Engineer: The target is acyl carrier protein from Gammaproteobacteria: MEKHEIEQVLKNQIRVINHCGDSVEIAGETKLRDILDSVDILQFVFNINKEYGLSFGNNIGDEKYLTTLDKVVSWVHSAINKKAEDDRK

The starting minibinder is: SNLMKKIQEVFEEIMEIIPHVKDPEEFEKEFHKITDEFIDAMFDGEVDDEVMEKALKQLEKLLDKMKKMLIN

Modelled complex:
Amino acid sequence: MEKHEIEQVLKNQIRVINHCGDSVEIAGETKLRDILDSVDILQFVFNINKEYGLSFGNNIGDEKYLTTLDKVVSWVHSAINKKAEDDRK
Amino acid sequence: SNLMKKIQEVFEEIMEIIPHVKDPEEFEKEFHKITDEFIDAMFDGEVDDEVMEKALKQLEKLLDKMKKMLIN
Repeated sequence: MEKHEIEQVLKNQIRVINHCGDSVEIAGETKLRDILDSVDILQFVFNINKEYGLSFGNNIGDEKYLTTLDKVVSWVHSAINKKAEDDRK
Repeated sequence: SNLMKKIQEVFEEIMEIIPHVKDPEEFEKEFHKITDEFIDAMFDGEVDDEVMEKALKQLEKLLDKMKKMLIN
């Protein structure tokens, strides 16, 4: 799955959490704490894990990826590819 | 191992029942306080099993209080 496709899914999840429309611009470098409160951030993490069957937030070091949308996209992209590779075994 | 999944389940149940409790403002404040502390620990790089177990216990205790105050 490409990073661009992941980015669109995550932007849509943020729009649902904030109750904003598709026309609201969310840039990749956007700091998530600027647009999401603590409850929103947890909801976003849980939505990601349900969407892709992942465990984001379970490990020390995951938090540094929660700073911007681009970093979350990168984490998800890597995690999806690792899961796909493991599933082939 | 499954601590984050347990936190998710309790978190989502609290979100669902808050509108149905008596005096929801008090419970919302406590909910936001617990989540603020957990998220602050996360952004400070301080989340481990102990922090997750603390957050889970706090959320479970909050949920138990809320269930006693349901409107019906």

Analyst: All structures and binding effects discussed here are computed, not measured in a laboratory.

Engineer: The first trial puts Q8F+E12L into the binder's first helix. What happens?

Analyst: Predicted binding is weaker. Binder Gln8 lies against target Phe46, while Phe8 meets target Leu42 and Val45 instead. Binder Leu12 reaches Phe46 but cannot keep Glu12's salt bridge to target Lys50, and binder Met4 and Phe11 lose touch with Phe46. Those losses may outweigh the added hydrophobic surface. The starting design remains the reference, the best so far.

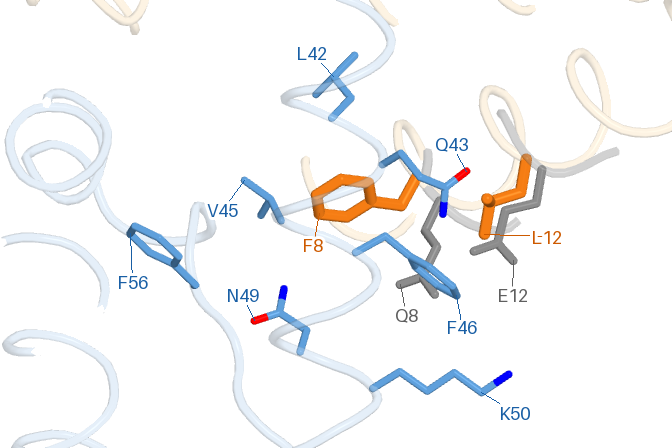
Q8F+E12L near target Leu42, Val45, Phe46 and Lys50, with old side chains gray, new ones orange and target residues blue. Here and below, any dashes link polar atoms that lie close in one sampled model; the text follows the consensus of the predictions, so the two can differ.

Engineer: What about M4F alone, in the same helix?

Analyst: The modelled interaction gets stronger. Binder Phe4 keeps methionine's contacts with target Phe46, Gly57 and Asn58 and adds Val45. A rigid ring probably fills this spot between the target's helix and loop better than a flexible chain. M4F joins the reference.

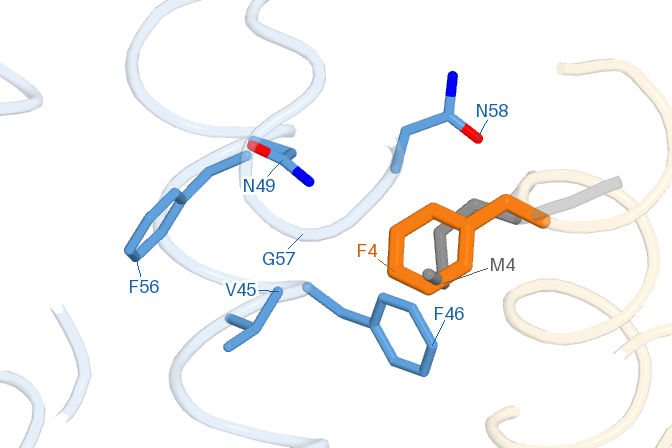
M4F beside target Val45, Phe46, Gly57 and Asn58.

Engineer: How does Q8V+E12W compare with that?

Analyst: Predicted binding is much weaker. Binder Val8 touches target Val45 as well as Phe46, and Trp12 trades the salt bridge with target Lys50 for contact with Gln43 and Phe46. The binder shifts, and its Phe4 and Phe11 both leave Phe46, suggesting that the new side chains displace useful packing. The reference stands.

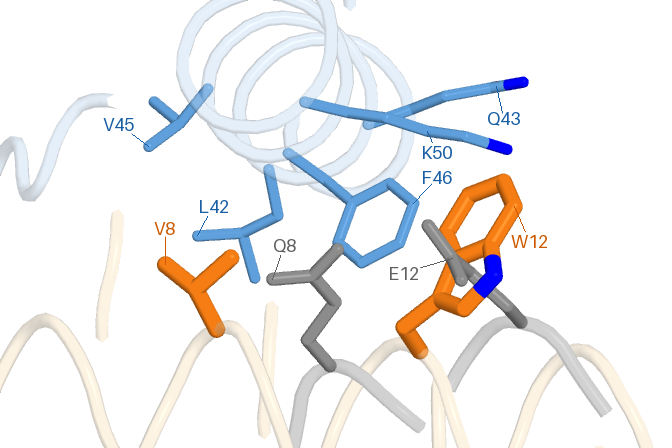
Q8V+E12W with target Gln43, Val45, Phe46 and Lys50.

Engineer: And I39L+M52E, in the second and third helices?

Analyst: This pair weakens the modelled interaction. Binder Leu39 keeps isoleucine's contact with target Ser38 but exchanges Leu42 for Ile41. Binder Met52 grazes target Asn58, whereas Glu52 finds no lasting partner, and binder Phe4 loses target Val45. Either replacement could be responsible, and neither is kept.

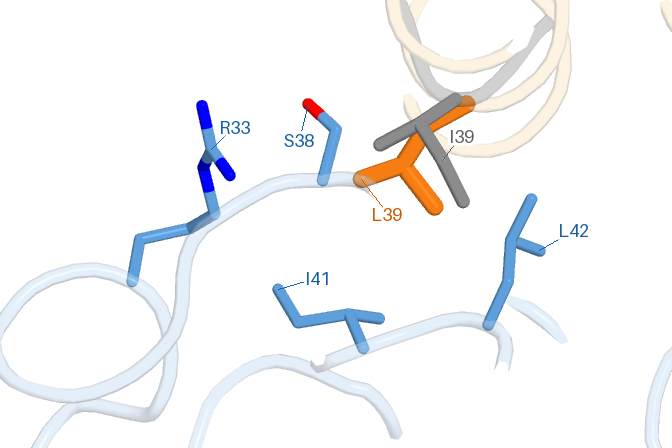
I39L among target Ser38, Ile41 and Leu42.

Engineer: What does F4W+F11K+D36T do?

Analyst: It makes predicted binding far weaker. The bulkier binder Trp4 reaches target Leu42 and Phe56 but leaves Gly57 and Asn58. Binder Lys11 hydrogen-bonds to target Gln43, loses Val39 and puts a charge beside hydrophobic Leu42 and Phe46, which is probably costly. Binder Thr36 preserves aspartate's hydrogen bond to target Ser38, but the salt bridge to Lys50 disappears. The reference is unchanged.

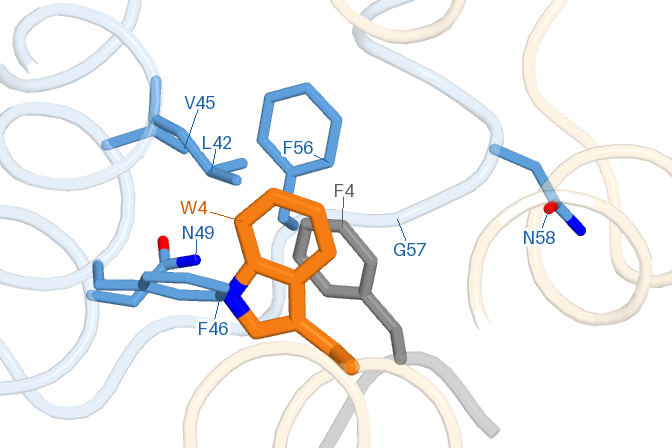
F4W near target Leu42, Val45, Phe46 and Phe56.

Engineer: What comes of F4M+E16K+I18L?

Analyst: The modelled interaction gets weaker, so the set is dropped. Binder positions 16 and 18, in the first helix, have no stable contact with the target before or after. Returning to Met4 gives up target Val45, the likeliest cause given the earlier M4F trial.

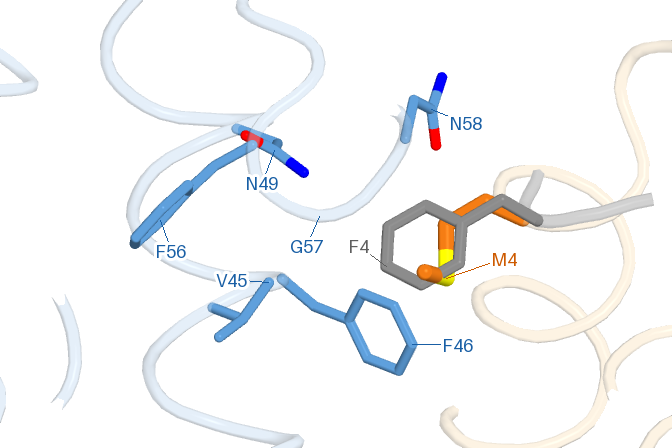
F4M beside target Val45, Phe46, Gly57 and Asn58.

Engineer: How about F11N+M15D, both in the first helix?

Analyst: Predicted binding is much weaker, and the binder can no longer be placed reliably on the target. In the reference, which stays, binder Phe11 covers target Val39, Leu42, Gln43 and Phe46, while Met15 brushes Val39 and Gln43. Small polar or charged groups presumably suit this largely hydrophobic face poorly.

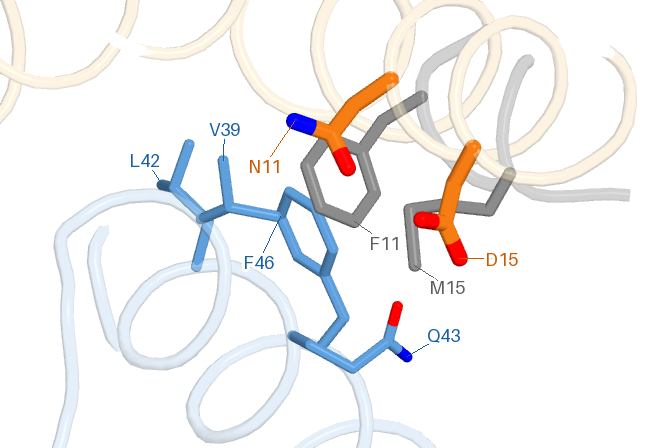
F11N+M15D with target Val39, Leu42, Gln43 and Phe46.

Engineer: And F11L by itself?

Analyst: The modelled interaction becomes far weaker. Binder Leu11 holds on to target Leu42 but loses Val39, Gln43 and Phe46. Hydrophobicity alone appears insufficient: spanning this stretch of helix seems to take the broad phenyl ring. The binder keeps Phe11.

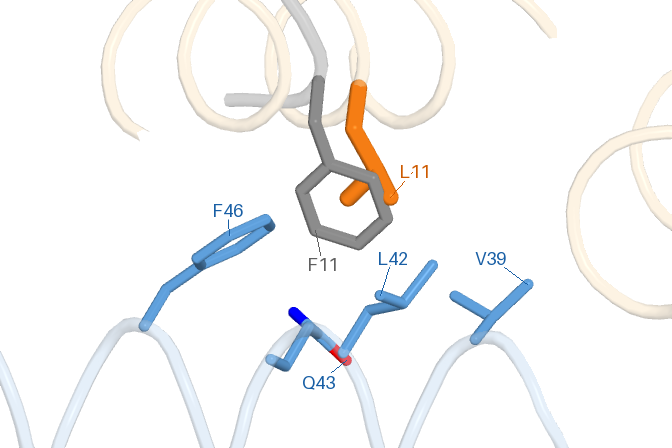
F11L facing target Val39, Leu42, Gln43 and Phe46.

Engineer: What is the outcome of F4M+I39V+M42L?

Analyst: Weaker predicted binding. In the binder's second helix, Val39 adds target Ile41 to its neighbours, and Leu42 settles against target Glu63 and Leu66, which methionine only skims. However, binder Met4 lacks the ring's contacts with target Val45 and Asn58, a loss that may mask any benefit elsewhere. None of these is carried forward.

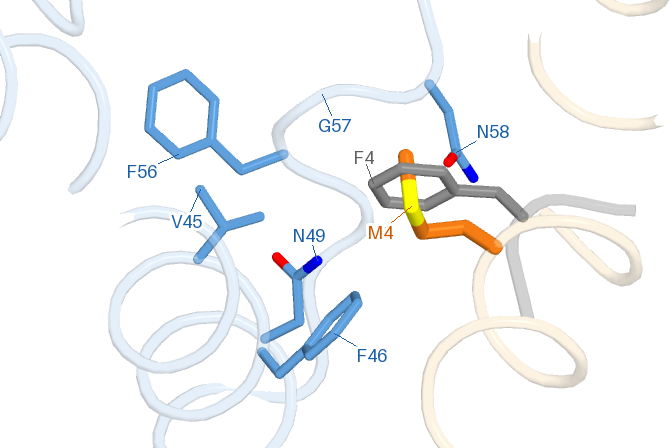
F4M near target Val45, Phe46, Gly57 and Asn58.

Engineer: How does F4N fare?

Analyst: Predicted binding weakens. Binder Asn4 touches and hydrogen-bonds to target Asn58, but gives up Val45, Phe46 and Gly57. The polar bond apparently does not repay the lost packing, so Phe4 stays in the binder.

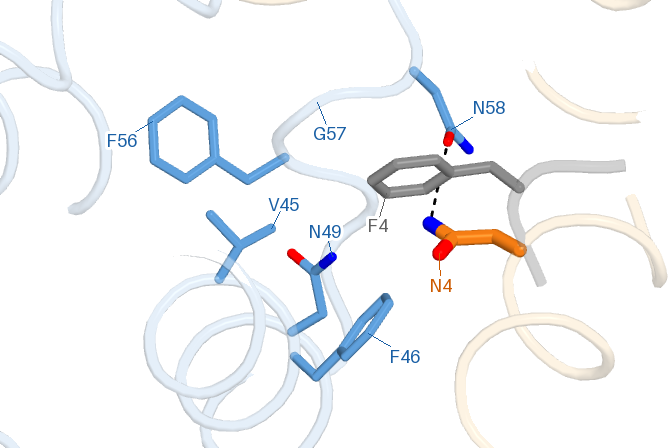
F4N with target Val45, Phe46, Gly57 and Asn58.

Engineer: What happens with T35V+E46K+M52R?

Analyst: Predicted binding is stronger, and this becomes the reference. Binder Val35 meets target Ser38, Val39 and Leu42 just as threonine does, but with a methyl in place of the hydroxyl, which may suit that mostly nonpolar patch. Binder Arg52 turns a glancing contact with target Asn58 into a hydrogen bond to its backbone. Binder loop position 46 has no steady partner either way. The trial cannot separate their contributions.

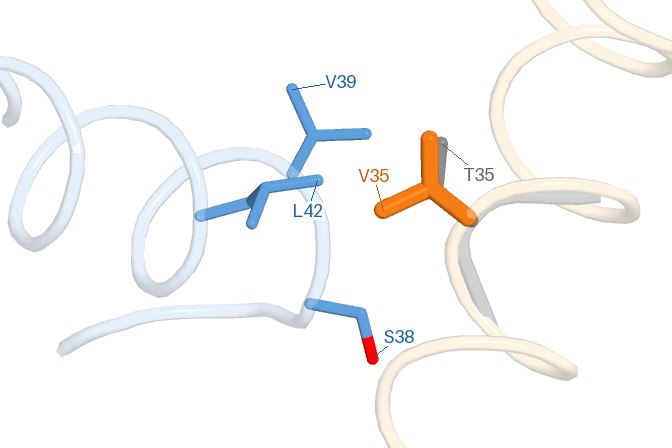
T35V against target Ser38, Val39 and Leu42.

Engineer: And N2E+F4M+V47A?

Analyst: The modelled interaction is weaker. In the binder's loops, position 2 still makes no lasting contact and position 47 still just grazes target Ile60. Binder Met4 again loses target Val45, plausibly outweighing new contacts from binder Met42 to target Glu63 and from binder Arg52 to the backbone of target Gly57. The reference holds.

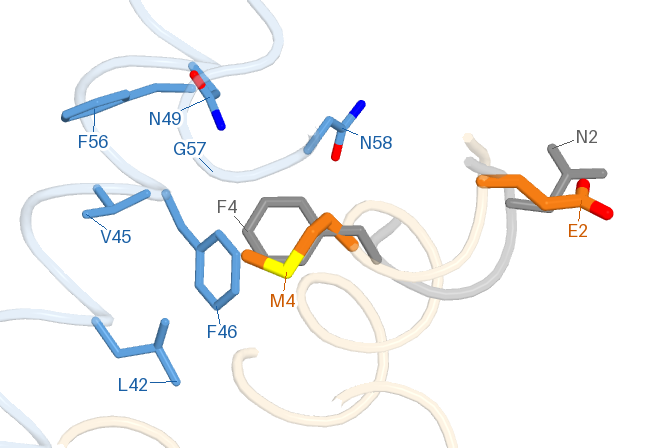
N2E+F4M with target Val45, Phe46, Gly57 and Asn58.

Engineer: What about F27M+V47A?

Analyst: The modelled interaction gets stronger, and both replacements enter the reference. Their own contacts do not explain it: binder position 27, in the second helix, has no steady target partner, and Ala47 skims target Ile60 as valine does. Binder Arg52 gains packing and further hydrogen bonding with target Asn58, so the effect may be indirect.

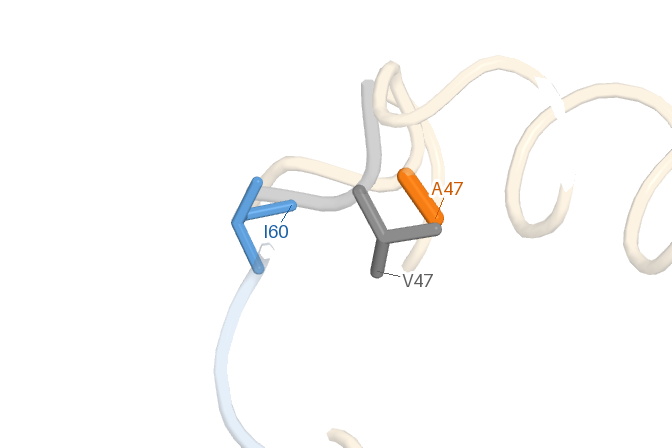
V47A beside target Ile60.

Engineer: How does F4S+H32Y turn out?

Analyst: Predicted binding is far weaker, with no trustworthy bound arrangement from which to read new contacts. In the reference, binder His32 rests on target Val39, and binder Phe4 bridges the target's helix and loop. Tiny serine probably leaves that site unfilled, though the tyrosine may also contribute. Both are discarded.

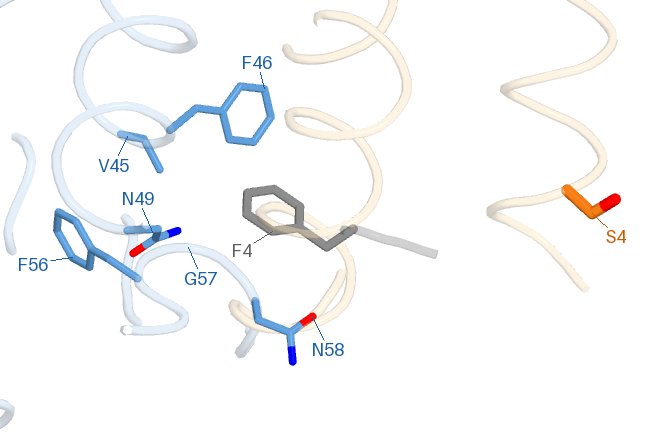
F4S laid onto the reference's pose, near target Val45, Phe46, Gly57 and Asn58.

Engineer: What does D36G+F43Y+R52F give?

Analyst: Predicted binding is essentially unchanged. Binder Tyr43 keeps phenylalanine's contacts with target Arg33, Ile41 and Leu66 and adds a hydrogen bond to the Leu66 backbone. Binder Gly36 loses the hydrogen bond to target Ser38, while Phe52 lies against target Asn58 without arginine's hydrogen bonds. Gains and losses may cancel, and the reference stays.

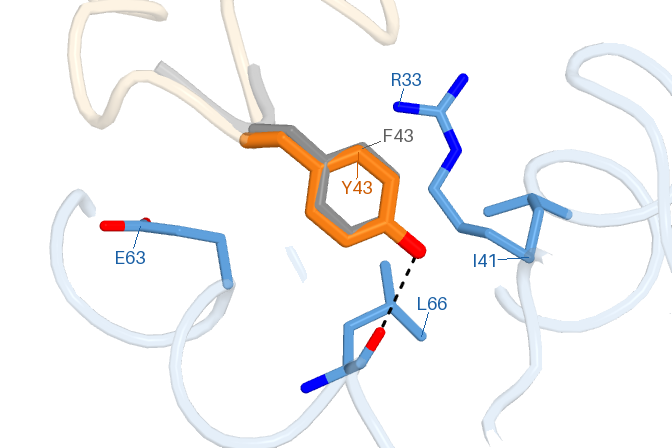
F43Y among target Arg33, Ile41, Glu63 and Leu66.

Engineer: And F4I+F43I?

Analyst: The modelled interaction gets much weaker. Binder Ile4 loses target Val45, and binder Ile43 retains target Arg33 but not Ile41 or Leu66. Hydrogen bonds also rearrange around target Asn58 and Asn59. Branched isoleucine seems to lack the reach of the rings, although the cost cannot be assigned to either site. Neither replacement is kept.

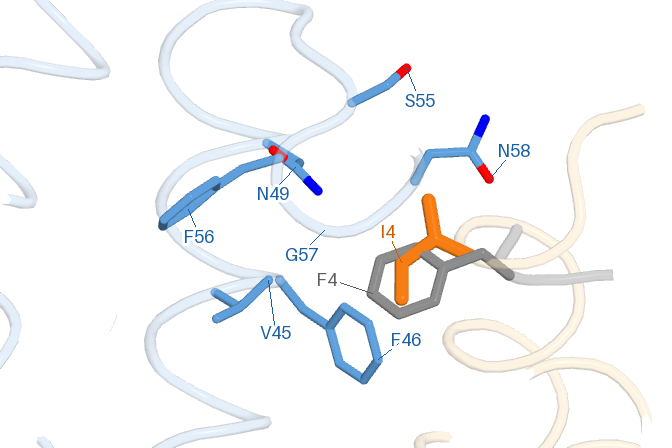
F4I near target Val45, Phe46, Gly57 and Asn58.

Engineer: Which design is best overall?

Analyst: The one carrying M4F+F27M+T35V+E46K+V47A+M52R, whose predicted binding is much stronger than the starting design's, with a confidently modelled interface.

Its sequence is: SNLFKKIQEVFEEIMEIIPHVKDPEEMEKEFHKIVDEFIDAMFDGKADDEVREKALKQLEKLLDKMKKMLIN

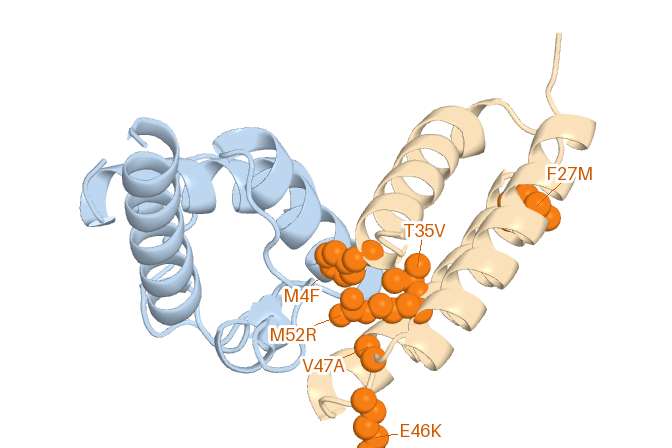
The final complex, with the target pale blue, the binder pale orange and side chains that differ from the start as orange spheres.

Engineer: What does this target want from a binder?

Analyst: The predictions favor hydrophobic cover over target Val39, Leu42, Val45 and Phe46. Single replacements give the clearest support to phenylalanine at binder positions 4 and 11. In the binder's second helix, Val35, Phe38 and Ile39 extend that cover, and an aromatic ring at 43, phenylalanine or tyrosine, reaches target Arg33, Ile41 and Leu66.

Around this core, the favored design pairs binder Glu12 with target Lys50, binder Asp36 with target Ser38, and binder Arg52 with the target's Gly57 and Asn58. That evidence comes from combined replacements, and Asp36 and Arg52 can go without a net predicted cost when Tyr43 comes in.

The predictions argue against smaller, polar or charged side chains at binder positions 4 and 11, and against making 8 and 12 hydrophobic together, which sacrifices the salt bridge and disturbs the packing around target Phe46.